# Shaping a minibinder against Hcp

The target was Hcp from Hyphomicrobiales, the protein that forms the tube of the type VI secretion system.

Target sequence: MAEDRTYLKLDGVDGEVTDAKFTKQIQIIGEVTWSVSNMGAGLGAGGASGASGGAKADFSDISFMKRVDRTTPVFMQACATGKHFENAVFSEVETAGDGTSNLRRETKLTDVMVRSFARSGDVDSVHFTFSKIEYKYIERDSKGKETPHSAAYDLAKAQKV

Starting binder, 63 residues: DRIEREVKEGAENMSWEEFIRKFYEVLEKHEKERGRKLTKEEKSAVFSRAGQIYLKAQREKNQ

Computed backbone of the complex, before any changes:
């Protein structure tokens, strides 16, 4: 049976994942969620902030759940103390029928902080902030050929990178 | 120290994006004044302190 899995690599934090390709990463439960909207309250091309470049992107935090594991105290302390992590990478992986693990989507964050942390039973709920996000989608055709499609946005510069 | 103080001004009324832009604006000024860039470790420490100030201000505003 094919299984989809999501792993988090957080700089300097060793989780409990033992999969050979994702050793010491953190297992995510369910979906990693984020959104972006254009916050041009005036007409996008004529607003007070200027011509076509005046619209502002508004990104949500990255929202996810993780299994309670050895990293749970690390997230609690990071949230409480405002710890900075340079990079975080979410890897969404599909297990093929032959057991092969194929990366399908990747979300990379820069300048990460834990805005909120909540533990409930066996599940931790986490919100990350970031200064830059890069999202990669890996298209796979019927013959198994992979084509990556990616984009990034840097909040500090209010522009794509 | 200076970065933290400049960020603290108005932190409760900033969006996260405004905080990020302000942080990097102030960081670049500081680096110019010093004549060198901060190391990754130095930046991480300053970011952590400034970010904590911002997040605390946001929590207190929402109480």
């Amino acid at each position: 049976m094919a299984e989809d899995r999501t792993y988090l690599k957080l700089d300097g934090v060793d989780g409990e994942v033992t999969d050979a390709k994702f050793t010491k990463q953190i297992q995510i439960i369910g979906e990693v969620t984020w959104s972006v909207s254009n916050m041009g309250a005036g007409l996008g091309a004529g607003g007070a902030s200027g011509a076509s470049g005046g619209a502002k992107a508004d990104f949500s935090d990255i929202s996810f759940m993780k299994r309670v594991d050895r990293t749970t105290p690390v997230f609690m302390q990071a949230c409480a103390t405002g710890k900075h992590f340079e990079n975080a990478v979410f890897s969404e992986v599909e297990t093929a029928g032959d057991g092969t693990s194929n990366l399908r989507r990747e979300t990379k964050l820069t300048d990460v902080m834990v805005r909120s942390f909540a533990r409930s039973g066996d599940v931790d709920s986490v919100h990350f902030t970031f200064s830059k996000i890069e999202y990669k989608y890996i298209e796979r055709d019927s013959k198994g050929k992979e084509t990556p499609h990616s984009a990034a946005y840097d909040l500090a510069k209010a522009q794509k990178v | 120290d200076r970065i933290e103080r400049e960020v603290k001004e108005g932190a409760e009324n900033m969006s996260w994006e405004e905080f990020i832009r302000k942080f990097y604006e102030v960081l670049e000024k500081h680096e110019k004044e010093r004549g060198r860039k901060l190391t990754k470790e130095e930046k991480s420490a300053v970011f952590s302190r400034a970010g904590q100030i911002y997040l605390k201000a946001q929590r207190e505003k929402n109480q």

The site on Hcp combined a helix end and loop (C79 to E86), the stretch from D111 to R115, and a neighboring patch including T129 to S131, L155 and A156. The binder's helix 2 laid W16, I20 and Y24 against that patch, while helix 3 ran past the loop and set F47 on the target's H84, D111 and M113.

The structures and binding effects described here, however believable, were computed rather than measured. Each design was made from, and compared with, the baseline, meaning the best design up to that point.

## Along helix 3

The first design changed K to H at position 40 and R to E at position 59. Predicted binding was weaker. K40 had rested against the target's E86, and H40 kept that contact and added a hydrogen bond, while E59 lost the light touch R59 had made with the target's C79. Both changes removed positive charge, which may have outweighed the new bond.

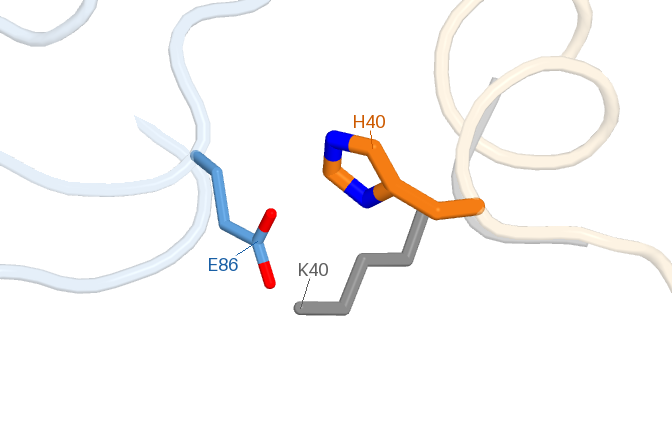
K to H at position 40 beside the target's E86, with the old side chain gray, the new one orange and target residues blue. Throughout, dashed lines are the polar contacts of just the one model drawn; a bond that most other predictions lack is treated as absent in the text.

The next design combined R to K at position 21, F to Y at position 47 and Q to M at position 52, and scored far below the baseline. R21 had lain against the target's A156, close to the like-charged K56, and Q52 had leaned on the target's T81. The variant could not be placed reliably, so no new contacts were available to explain the drop or single out a change.

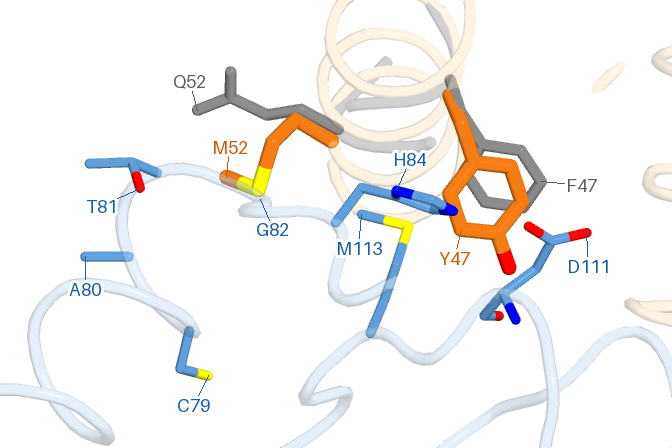
F to Y at position 47 and Q to M at position 52, overlaid on the baseline pose, near the target's T81, H84, D111 and M113.

Changing F to Q at position 47 and L to D at position 55 was predicted to impair binding severely. F47 had covered the target's H84, D111 and M113, and L55 had grazed its M113 to R115 strand. No dependable complex emerged. Replacing both nonpolar side chains with polar ones plausibly removed surface that helix 3 needed to bury.

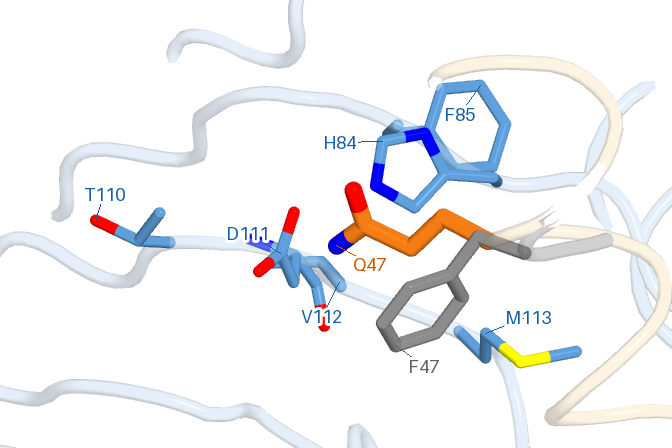
F to Q at position 47, overlaid on the baseline pose, with the target's H84, D111 and M113.

With K to R at position 40 and L to V at position 55, computed binding went down sharply. The binder's position became uncertain, although arginine preserved the charge that had faced the target's E86. Valine is shorter than leucine and less suited to a helix, which could have mattered, but the two changes were not separated.

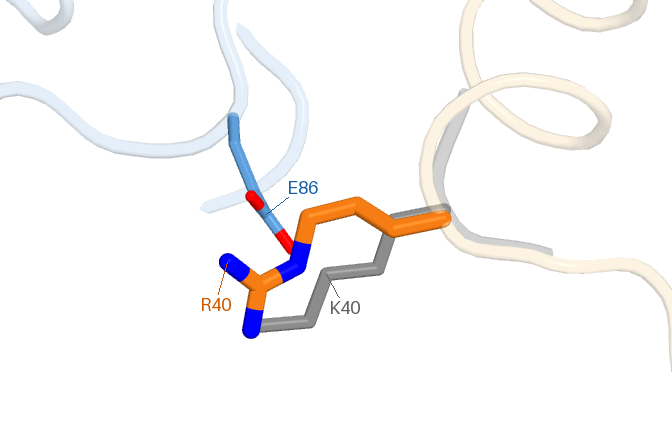
K to R at position 40, with the target's E86.

## Facing the G82 to H84 loop

A lone change, S to F at position 48, was predicted to be highly damaging. S48 had hydrogen-bonded to the backbone of the target's G82 and nestled against K83. A phenyl ring cannot make that bond and probably had too little room, consistent with the lack of a settled binding mode.

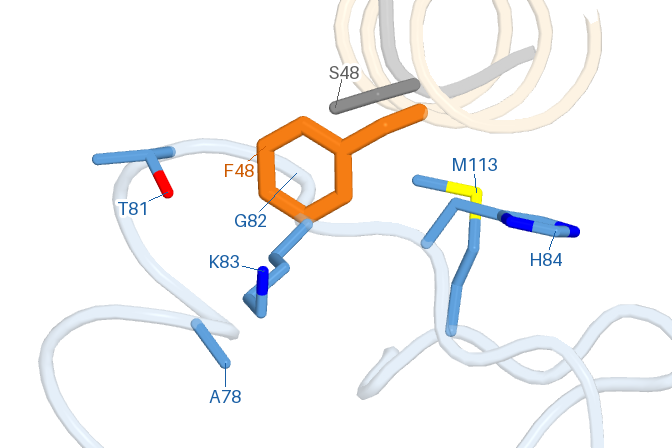
S to F at position 48, overlaid on the baseline pose, beside the target's G82, K83 and H84.

One helical turn away, S to N at position 44 made predicted binding much weaker. S44 had both touched and hydrogen-bonded to the target's H84, whereas the variant found no convincing placement. Asparagine can also form hydrogen bonds, so its greater size or different geometry was the likelier problem.

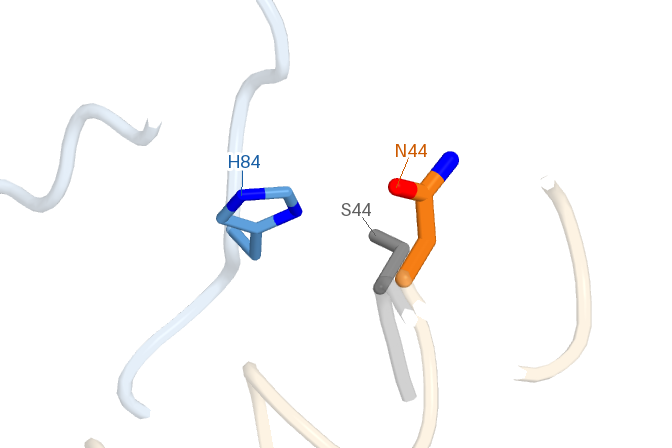
S to N at position 44, with the target's H84.

The design with S to D at position 48 scored well below the baseline. D48 formed a salt bridge with the target's K83 and a hydrogen bond to the H84 backbone, and the binder's R21 and Y24 gained contacts too. However, the bond to the G82 backbone disappeared, as did the binder's Q52 contact with T81. Stripping water from a carboxylate in a tight space may have cost more than the new interactions repaid.

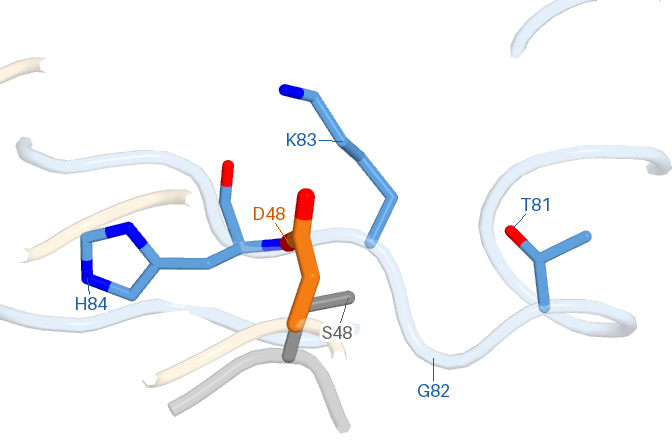
S to D at position 48, with the target's T81, G82, K83 and H84.

Another design changed Y to N at position 24, F to L at position 47 and G to E at position 51. Computed binding fell steeply. Y24 had hydrogen-bonded to the target's D111 and lain on A156, F47 had covered M113, and G51 had just reached that same methionine. With no trustworthy model of the complex, either the loss of the aromatic rings or the crowding of a charge against M113 could have been responsible.

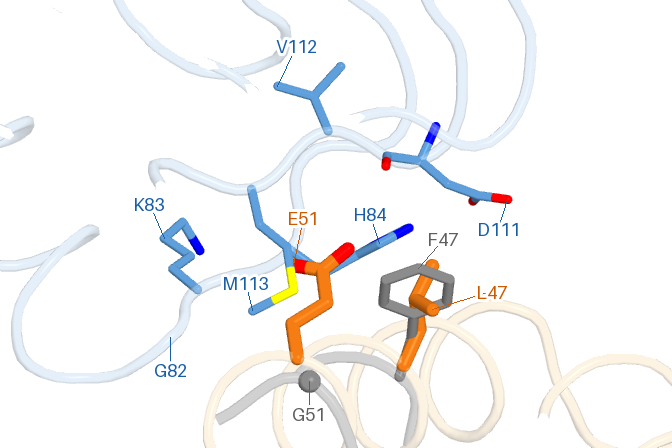
F to L at position 47 and G to E at position 51, overlaid on the baseline pose, near the target's H84, D111 and M113.

Changing S to A at position 48 was predicted to impair binding. A48 only brushed the target's G82, K83 and H84, and the hydrogen bond to G82 was gone. Because alanine is essentially serine without its hydroxyl, this suggested that the hydroxyl contributed and smallness alone was not enough.

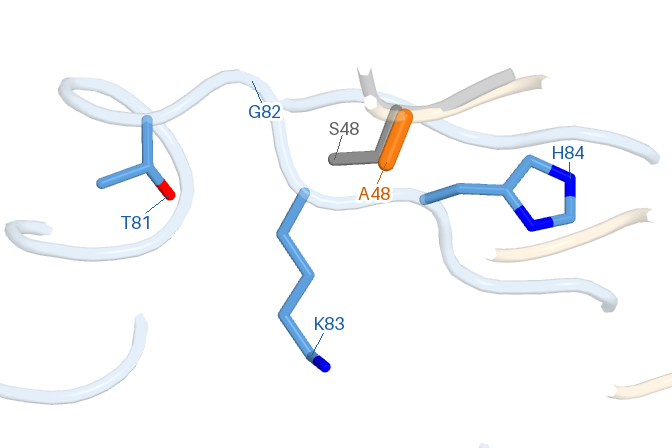
S to A at position 48, alongside the target's T81 to H84.

## Helix 2 and the edges of the interface

The change from I to L at position 20 was predicted to be tolerated, scoring about level with the baseline. L20 sat against the target's S131, L155 and A156 just as I20 had, so this patch apparently accepted either branching pattern. The baseline kept isoleucine.

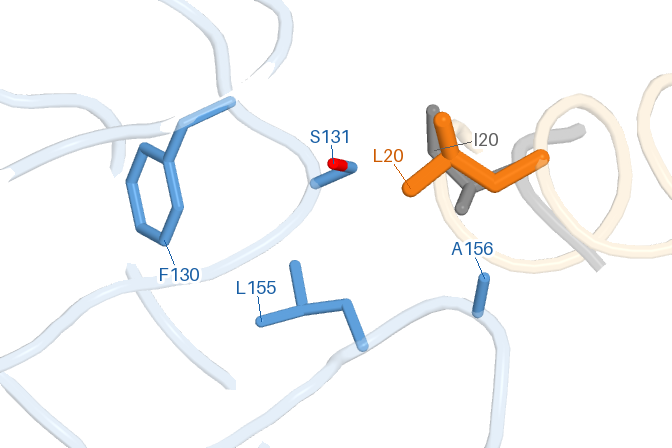
I to L at position 20, with the target's F130, S131, L155 and A156.

Together, S to D at position 44, L to M at position 55 and R to N at position 59 sent computed binding down. D44 retained a hydrogen bond to the target's H84 but brought negative charge near E86, a possible source of repulsion. M55 made only glancing contacts, and N59 made no lasting ones. Elsewhere, the binder's S48 gained a bond to the H84 backbone, while its I20 slipped off the target's L155.

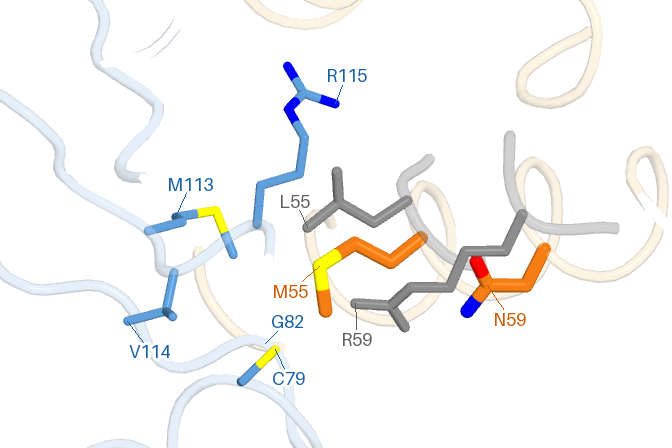
L to M at position 55 and R to N at position 59, near the target's C79, G82 and M113 to R115.

A design pairing E to V at position 17 with Y to F at position 54 scored below the baseline. E17 had skimmed the target's A57 and L155, but V17 reached only L155, and F54 lost the tyrosine's faint contact with the target's R115. The binder's Y24 and S48 gained contacts, while I20 again left L155. The added nonpolar surface seemed to find little to cover.

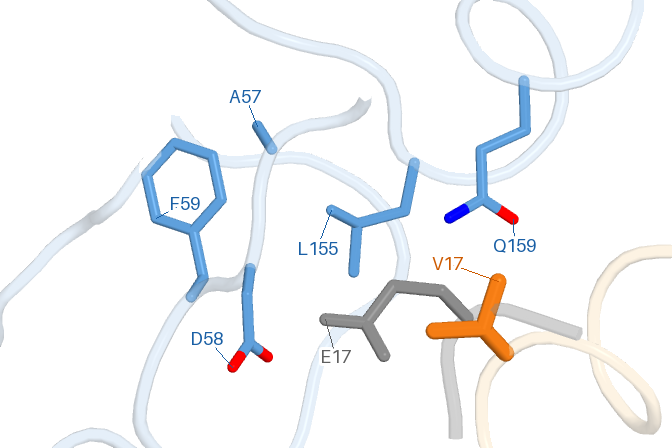
E to V at position 17, near the target's A57, D58, F59 and L155.

Predicted binding was also weaker with E to I at position 17 alone. I17 settled against the target's L155, and the binder's R21 and S48 gained hydrogen bonds to the target backbone. These contacts did not explain the decline, though a partly exposed position might favor a polar residue.

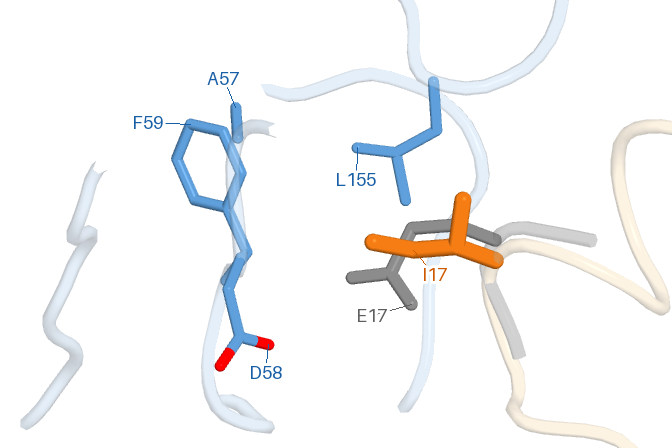
E to I at position 17, with the target's A57, D58, F59 and L155.

Back at the loop, S to Y at position 48 drove computed binding far down. The serine's fit against the target's G82 and K83 gave way to an unresolved binding mode. Tyrosine has a hydroxyl, but at the end of a bulky ring it probably could not serve the same purpose.

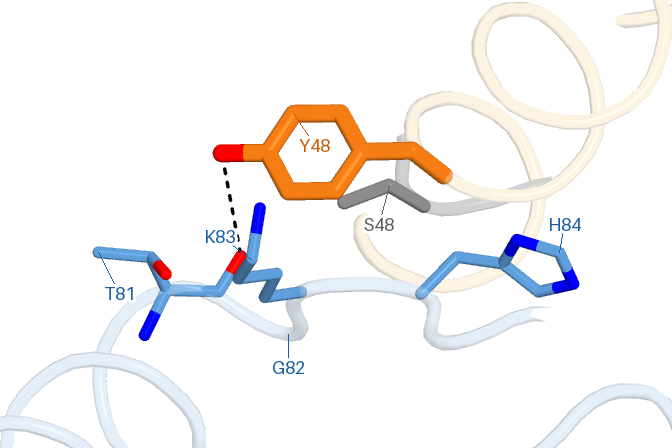
S to Y at position 48, beside the target's T81 to H84.

Changing F to Y at position 23 was predicted to be damaging. Neither residue made lasting contact with the target, yet the salt bridge between the binder's K43 and the target's D111 was lost. The added hydroxyl may have disturbed how the binder's helices fitted together.

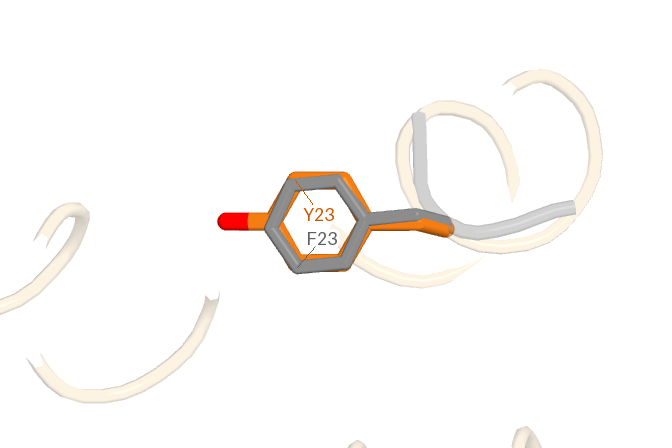
F to Y at position 23, with no target residue close enough to draw.

## Helix 3 and the D111 to R115 stretch

The next design changed F to Y at position 47 and Q to E at position 58, and computed binding went up. Y47 kept the ring's contacts with the target's H84, D111 and M113 and added a hydrogen bond to the D111 backbone. Q58 had had no regular partner, whereas E58 formed a salt bridge with the target's R115. Either gain could have helped, despite looser packing of the binder's Q52 on T81. This design became the baseline.

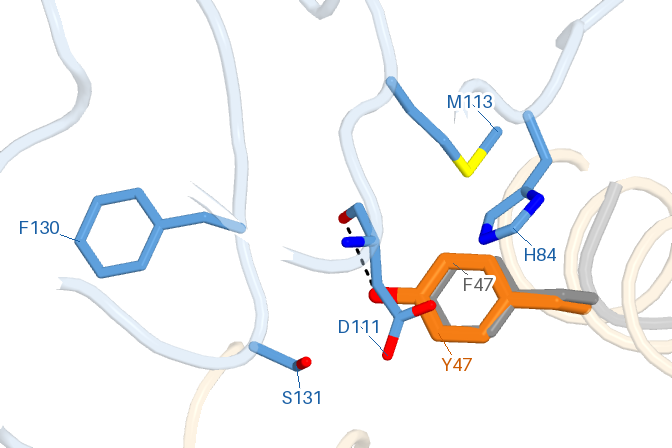
F to Y at position 47, with the target's H84, D111, M113, F130 and S131.

On that background, E to S at position 17, R to K at position 21 and Q to M at position 52 were predicted to improve binding. In the new baseline, E17 had touched the target's L155 and bonded to the F59 backbone, but lay near the like-charged D58. S17 gave up the bond and removed that possible repulsion. K21 rested on the target's A156, where R21 had been against Q159. M52 traded glutamine's hydrogen bond to the target's T81 backbone for packing across T81 and G82.

All three changes were carried forward. K21, Y47 and M52 had earlier scored very poorly together, so their effect seemed to depend on context, here the presence of S17 and E58.

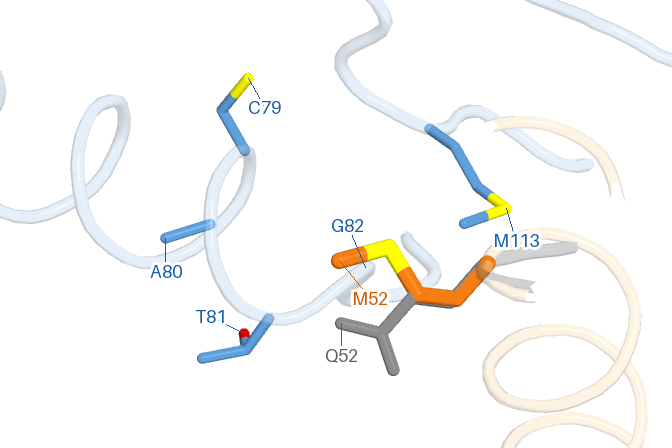
Q to M at position 52, near the target's C79 to G82 and M113.

Predicted binding became far weaker with S to D at position 44, L to S at position 55 and E to S at position 58. In the baseline, S44 had bonded to the target's H84, L55 had lain against R115, and E58 had paired with its charge. The variant had no reliable placement, perhaps because both ends of helix 3 were disturbed at once.

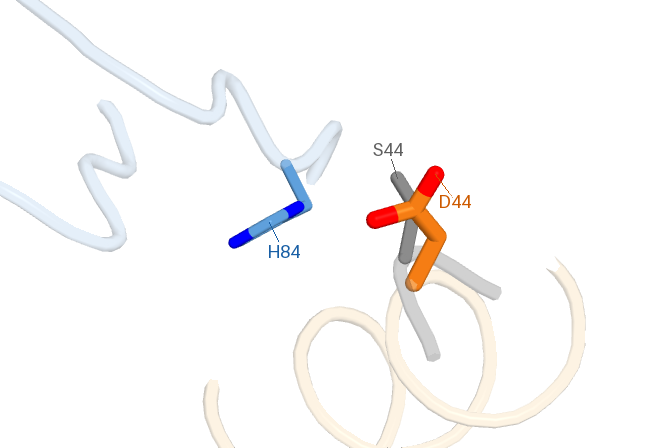
S to D at position 44, with the target's H84.

Changing Y to V at position 54 was predicted to be advantageous, and the change was kept. Neither side chain touched the target consistently, so contacts did not explain the gain. An indirect effect on the binder's shape was one possibility.

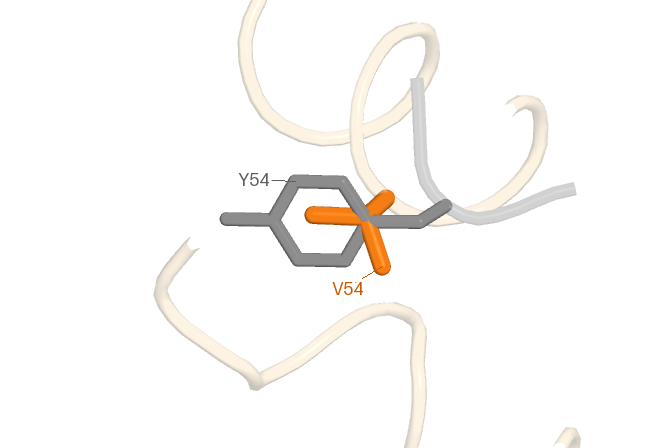
Y to V at position 54, with no target residue near enough to show.

## The interface as a whole

That design was the best overall. It carried S17, K21, Y47, M52, V54 and E58, scored far above the starting binder, and had a confidently predicted interface.

Final sequence: DRIEREVKEGAENMSWSEFIKKFYEVLEKHEKERGRKLTKEEKSAVYSRAGMIVLKAEREKNQ

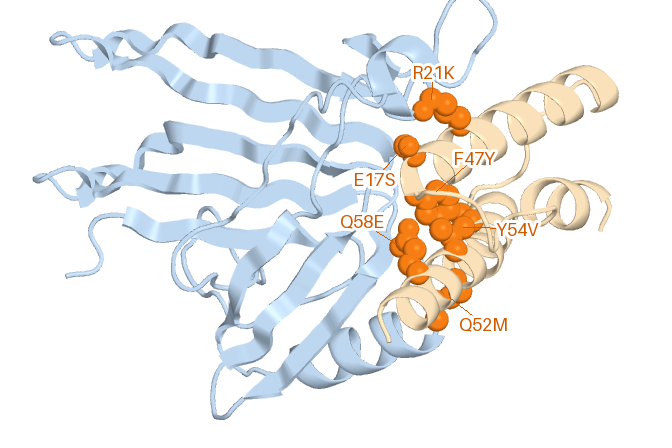
The final complex, with the target pale blue, the binder pale orange and side chains that differ from the start as orange spheres.

The predictions favored an aromatic residue at binder position 47, covering the target's H84, D111 and M113, with tyrosine also reaching the backbone. They favored serines at 44 and 48, small enough to approach the target's loop and able to hydrogen-bond to H84 and G82. On helix 2, isoleucine or leucine suited position 20. It was flanked by W16, against the target's T129 and F130, and Y24, bonded to D111, though neither was changed in isolation.

Around this center, the favored design matched charges, with the binder's K40 opposite E86, K43 opposite D111 and E58 opposite R115. Its M52 covered the target's T81 and G82, L55 lay across M113 and R115, and R59 bonded to the R115 backbone. Support for these individual choices was less direct, since they were either unchanged or changed in groups.

The predictions argued most clearly against bulk or negative charge at 48, and against enlarging S44. Designs that removed the ring at 47, replaced L55 or put a branched nonpolar residue at 17 also scored lower, though often with other changes present. Away from the contact surface, they favored keeping F23 and using valine at 54.